# Mutating an antibody Fv against pseudoazurin

Target, pseudoazurin from Alphaproteobacteria: MSHPITRRTALVTVAASALLAALPRQTLAATTHEIQMLNQHPDDRKLKMVFYPRIVVAEPGDTISFVATDKGHNSQSVDGMAPEGAEGWKGKINAAVEVTLDKPGFYGFQCAPHAAMGMVGLVIVKGEGMMDNLDAAKAVKQRGKAEGAWNDIWAEFEGMDLGA

Starting Fv: VH: QVQLQESGPGLVKPSQTLSLTCSFSGFSLEDDPKSVGWIRQPSGKGLEWLAHIDWDDDKYYNPSLKSRLTISKDTSKNQVSLKITSVTAADTAVYFCARGIYNFGPDGDWGQGTLVTVSS VL: DIQMTQSTSSLSASVGDRVTITCRASQDIEGFVSWYQQKPGKAVKLLIYYADALESGVPSRFSGSGSGTDYTLTISSLQQEDFATYFCLQTYSTPLTFGQGTKLEIK

Numbering is sequential along each chain, and binder residues are marked VH or VL. All structures and outcomes here were computed, with each effect judged from a predicted interface rather than measured.

The site combined basic side chains with patches suited to packing. At the start, the VH loops lay against target N39, K48, G72, P113, H114 and M117. VL aromatics covered target I93 and P113, while VL E30 and VL E55 formed salt bridges with target R143 and K71, respectively.

## CDR-H3 and CDR-H2

The first variant was VH G108D, at a CDR-H3 glycine with no stable target contact. Predicted binding was much stronger, and the mutation was kept. The aspartate made no stable contact either, but the pose shifted. VH D31 gained a salt bridge to target R45, VH D56 gained one to target K145, and VH N103 traded its hydrogen bond to the target P113 backbone for one from its own backbone to target H114. VH F104 left target G72 and H114. The effect was probably indirect, through loop shape or added negative charge near a basic surface.

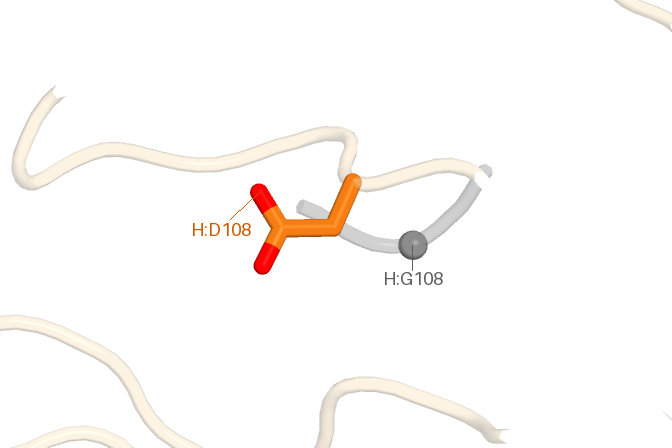
VH G108D, with the old binder laid onto the new pose, the old side chain gray and the new one orange; target residues, blue in the close-ups, are too distant to appear here. These views use one predicted model apiece and draw its polar contacts as dashes; the description keeps to bonds found in a majority of the models.

VH W55M replaced a CDR-H2 tryptophan that packed against target K48. Compared with the best design so far, predicted binding was weaker, so the tryptophan stayed. Methionine touched target K46 and K48, and VH D54 gained a salt bridge to K48, but the bridge from VH D56 to target K145 was lost. A broad, rigid ring may position this loop better than a flexible chain.

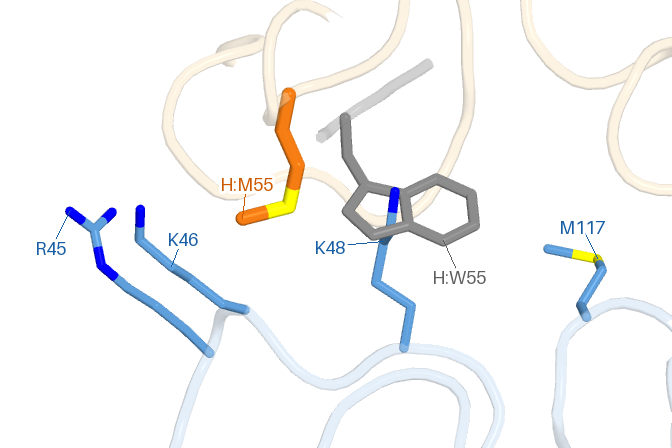
VH W55M with target R45, K46, K48 and M117.

## The CDR3 and CDR1 loops

VH F104S was paired with VL Y92H. The phenylalanine had packed on target P113 and M117, while the tyrosine only grazed target R143. The pair gave stronger predicted binding, and both were carried forward. Serine had no lasting contact, and histidine still just brushed R143. VH W55 gained packing on target K46, while VH N103 lost its bond to target H114 and VL Y49 left target G72. These contacts do not explain the gain, and neither mutation can be credited alone.

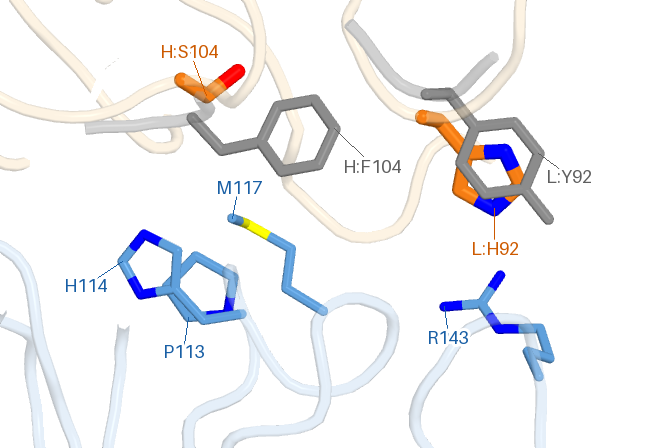
VH F104S and VL Y92H with target P113, H114, M117 and R143.

VL E30D shortened a CDR-L1 glutamate that formed a salt bridge with target R143. Predicted binding was about the same, and the mutation was not adopted. The aspartate held no stable contact, which suggests that this bridge had contributed little.

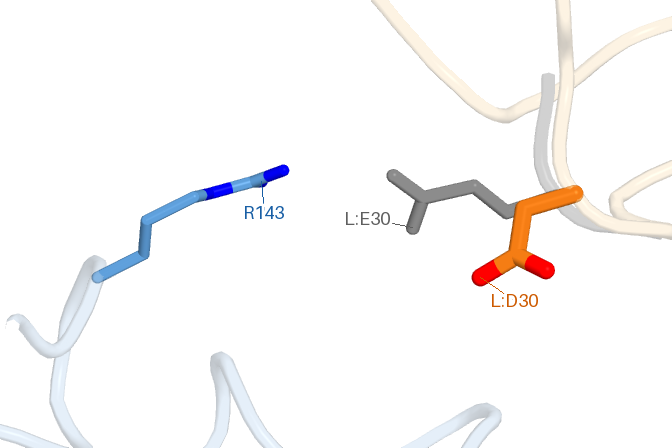
VL E30D with target R143.

The next variant combined VH D107Y, at an aspartate bridged to target K71, with VL Y50V, at a tyrosine packed on target I93, A112 and P113. Predicted binding became much weaker, and both were dropped. The model could not place the Fv with confidence, leaving no new contacts to interpret. Losing the charge pair, the aromatic cover or both could have been responsible.

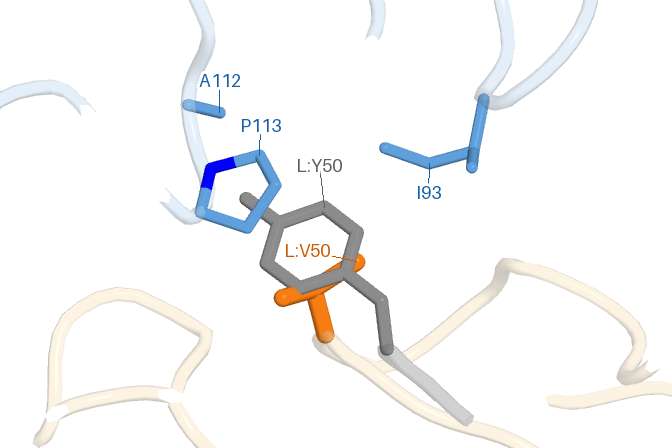
VL Y50V with target I93, A112 and P113.

VH E30D altered a CDR-H1 glutamate at the fringe of target R45 and K48. It left predicted binding essentially unchanged and was set aside. The aspartate only skimmed K48, so the length of this peripheral acid seemed to matter little.

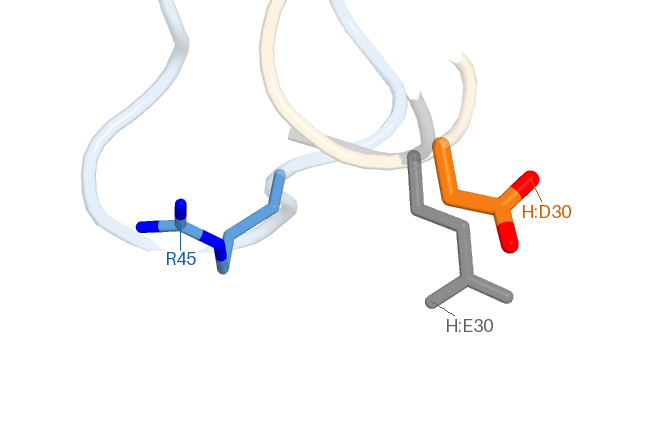
VH E30D with target R45.

VH P33S and VL F32H changed both CDR1 loops. The proline had rested on target K48 and M49, and the phenylalanine on target P113. Predicted binding was stronger, making this the best design so far. Serine packed on target N39 and K48, and histidine kept a ring against P113. VH N103 regained its backbone bond to target H114, VL Y49 returned to target G72, and VL H92 packed on target R143, although VL E30 lost its bridge there. The smaller, more polar pair may have let neighbouring loops settle closer, but their separate effects are unknown.

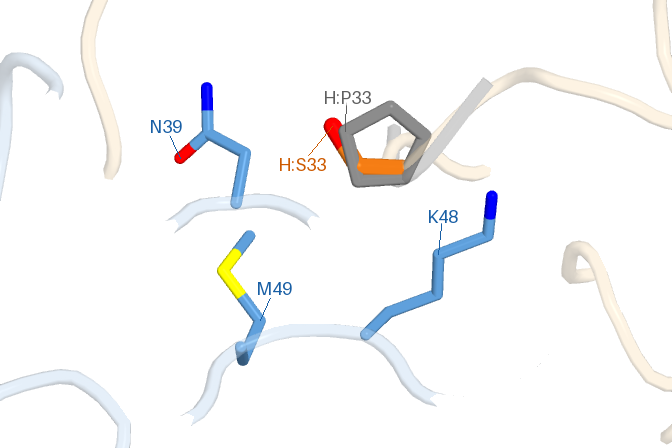
VH P33S with target N39, K48 and M49.

## Around target K145 and R143

VH D54Y and VH P106H replaced an aspartate bridged to target K145 and a proline packed on target K71 and G72. The result was much weaker predicted binding, and neither was kept. Histidine preserved the packing and added a hydrogen bond to the K71 backbone, but tyrosine made only a glancing contact with target M117. VH S33 left target N39, and VH N103 lost its bond to target H114. The missing charge pair was a plausible cause, though replacing proline could also have disturbed CDR-H3.

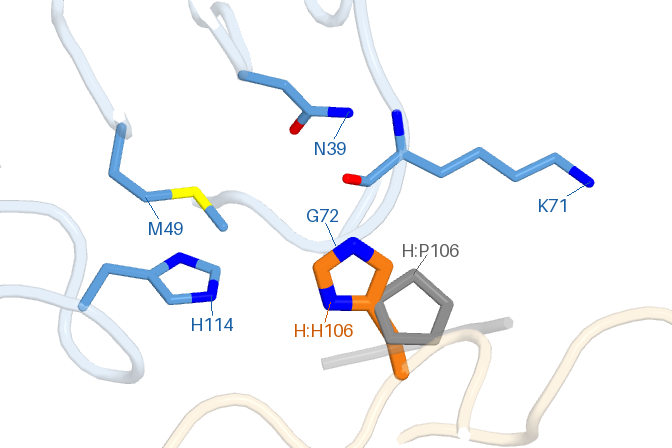
VH P106H with target N39, M49, K71, G72 and H114.

In CDR-L3, VL T91D changed a threonine with no stable contact, and VL H92Y restored the starting residue where histidine packed on target R143. Predicted binding hardly moved, so the best design so far stood. The aspartate found no partner, while tyrosine packed on R143 and added a backbone hydrogen bond to it. Either ring appeared acceptable here, unless the two mutations offset each other.

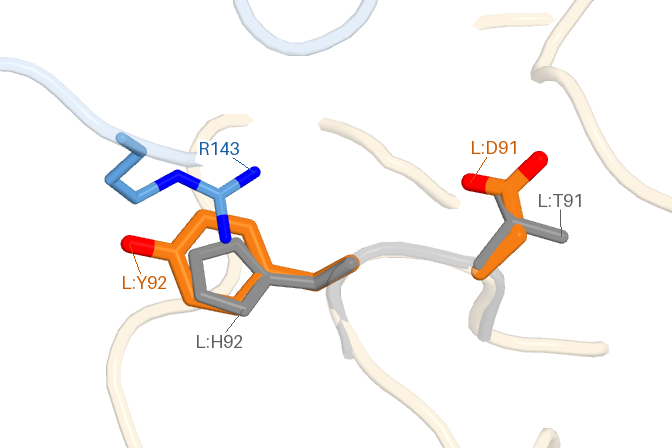
VL H92Y and VL T91D with target R143.

VH Y60L came with VH N103R. The tyrosine had lightly touched target K145, and the asparagine had packed on target M117 while its backbone bonded to target H114. This variant had weaker predicted binding and was discarded. Leucine made no stable contact, and arginine kept only the M117 packing. The VH D56 bridge to K145 and the VL H92 packing on target R143 also disappeared. A long cation may fit poorly near this basic surface, or the tyrosine may have supported CDR-H2.

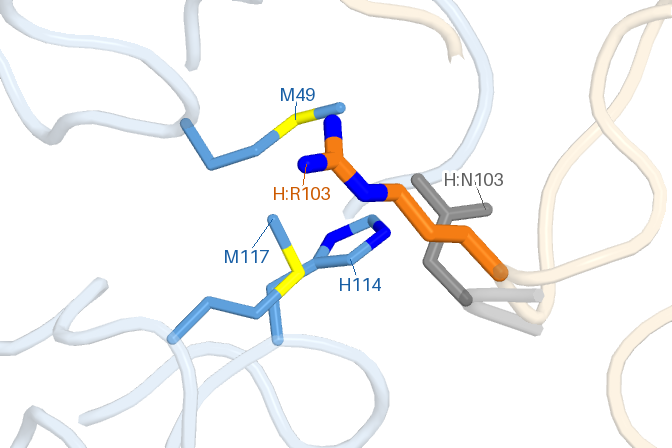
VH N103R with target M49, H114 and M117.

## The P113 patch and CDR-H2

VH G105F changed a glycine that just reached target H114, and VL Y50M changed the tyrosine over target I93, A112 and P113. Predicted binding was far weaker, and both were rejected. No reliable pose emerged. Phenylalanine may have crowded CDR-H3, and methionine may have been a poor substitute for a flat ring.

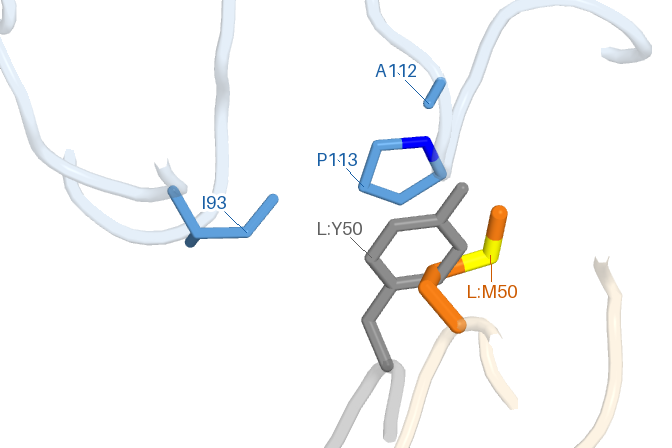
VL Y50M with target I93, A112 and P113.

VH D54W, made alone, replaced one of the aspartates bridged to target K145. It made predicted binding much weaker, and the aspartate was retained. Tryptophan packed on target K48, M49 and M117, but VH D56 also lost its K145 bridge, VH S33 left K48 and VH N103 left M117. The ring apparently displaced useful neighbours as well as removing a charge. As the earlier tyrosine had suggested, a small acid seemed to suit this position better than an aromatic.

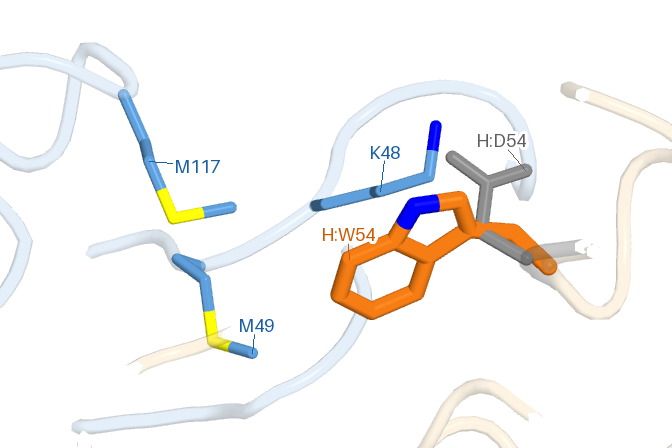
VH D54W with target K48, M49 and M117, the old binder laid onto the new pose.

VH D56G was tested with VL Y49F. The aspartate had bridged to target K145, and the framework tyrosine had packed on target G72 and I93 and hydrogen-bonded to target N94. Together they gave weaker predicted binding and were not carried forward. Glycine lost contact, and phenylalanine kept the packing without the hydrogen bond. VL E30 regained its bridge to target R143, which apparently did not make up for the two polar losses.

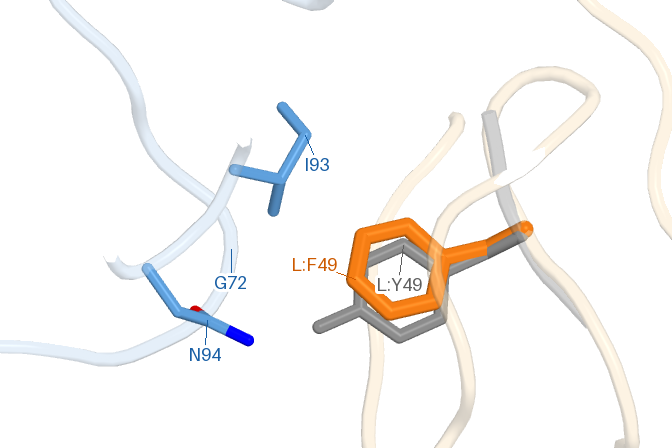
VL Y49F with target G72, I93 and N94.

VL Y50V, at the tyrosine on target I93, A112 and P113, was next combined with VL S93F, at a serine on the edge of target R143. Predicted binding was much weaker, and the variant was dropped. Valine kept A112 and P113 but missed I93, while phenylalanine packed on target K141 and R143. The pose shifted, bringing VH W55 onto target K145 and off K48, and breaking the VH D31 bridge to target R45. A smaller residue at one spot and a bulkier one at the other may have tilted the Fv.

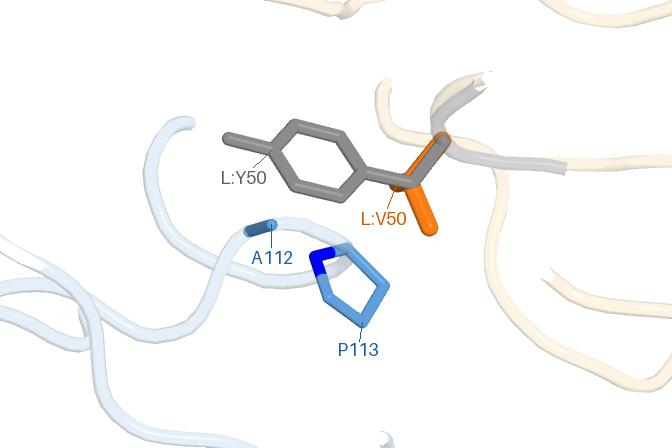
VL Y50V with target A112 and P113, the old binder laid onto the new pose.

## The basic rim and its VL neighbours

VH D31F accompanied VH Y60D. The aspartate had a salt bridge to target R45 and a backbone hydrogen bond to target K48, while the tyrosine grazed target K145. Weaker predicted binding followed, and neither mutation was adopted. Phenylalanine merely packed on R45, and the new aspartate found no partner. VH S33 left K48, and VH D56 lost its K145 bridge. Both variants that replaced VH Y60 lost that bridge, hinting at a supporting role for the ring.

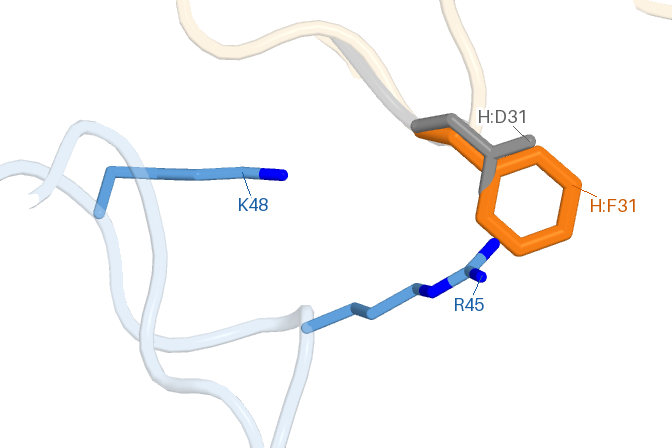
VH D31F with target R45 and K48.

Another variant joined VH D56Y, at an aspartate paired with target K145, to VL Y50V, at the tyrosine covering target I93, A112 and P113. Its predicted binding was far weaker, so both original residues stayed. The Fv had no dependable placement, perhaps because contacts in both chains were removed at once.

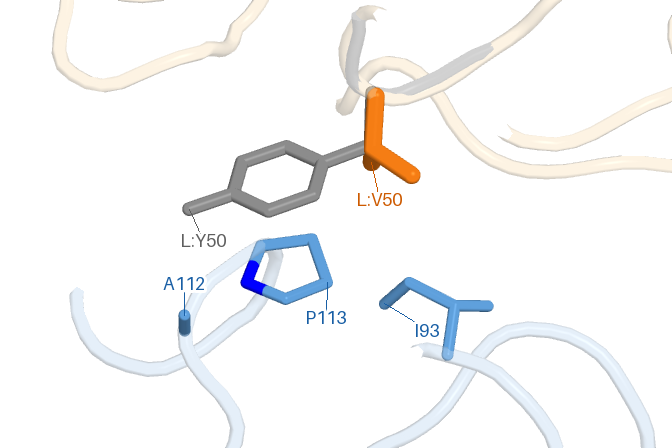
VL Y50V with target I93, A112 and P113, the variant laid onto the earlier design's pose.

VH W55E and VL H92Q replaced two rings, the tryptophan on target K48 and M117 and the histidine on target R143. Predicted binding was weaker, and the pair was not kept. Glutamate packed on K48 without forming a salt bridge and lost M117. Glutamine exchanged packing for a backbone hydrogen bond to R143, and VH N103 lost its bond to target H114. Together with the methionine result, this suggested that VH position 55 benefits from a broad ring even beside a lysine.

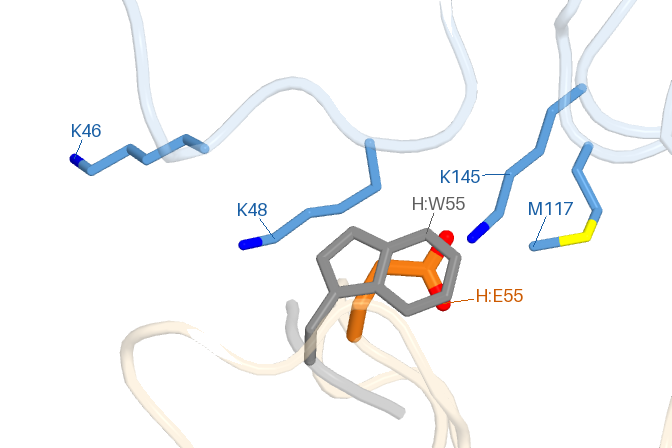
VH W55E with target K46, K48, M117 and K145.

## What the target wants from a binder

The best design overall carried VH P33S, F104S and G108D with VL F32H and Y92H. Its interface was confidently modelled, and its predicted binding was much stronger than that of the starting Fv.

Final Fv: VH: QVQLQESGPGLVKPSQTLSLTCSFSGFSLEDDSKSVGWIRQPSGKGLEWLAHIDWDDDKYYNPSLKSRLTISKDTSKNQVSLKITSVTAADTAVYFCARGIYNSGPDDDWGQGTLVTVSS VL: DIQMTQSTSSLSASVGDRVTITCRASQDIEGHVSWYQQKPGKAVKLLIYYADALESGVPSRFSGSGSGTDYTLTISSLQQEDFATYFCLQTHSTPLTFGQGTKLEIK

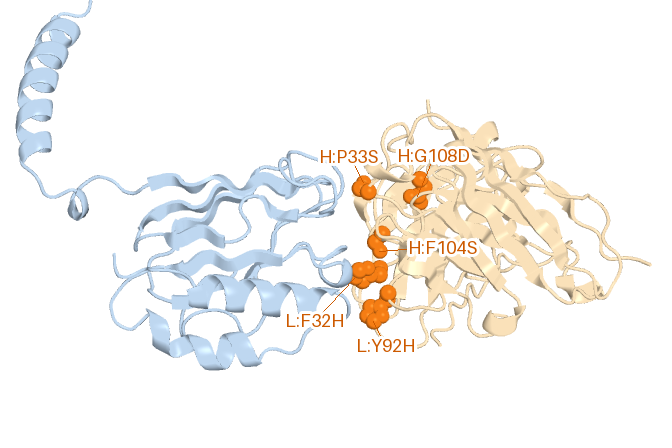
The final complex, with the target pale blue, the binder pale orange and side chains that differ from the start as orange spheres.

The predictions favor acids facing the target's basic residues: VH D54, D56 and D58 around K145, VH D31 at R45 and VH D107 at K71. The evidence was clearest at K145, since every variant that lost the VH D56 bridge had weaker predicted binding. The VL E30 bridge to target R143 appeared dispensable, whereas VH D108 helped without a direct contact.

They also favor rings on the packing surfaces: VH W55 on target K48 and M117, VL Y50 on target I93, A112 and P113, and VL Y49 on target G72 and I93, with its hydroxyl available to target N94. Every replacement of VL Y50 came with much weaker predicted binding, though always alongside a second mutation. Histidines at VL 32 and 92 and serines at VH 33 and 104 were favored only as members of pairs.

The changes to avoid, according to these models, are aromatics in place of the interface aspartates and smaller or flexible residues in place of VH W55 or VL Y50. Added bulk at VH 103, 105 and 106 also deserves caution, although it was never tested alone. New packing contacts did not compensate when they came at the cost of the charge pairs around target K145.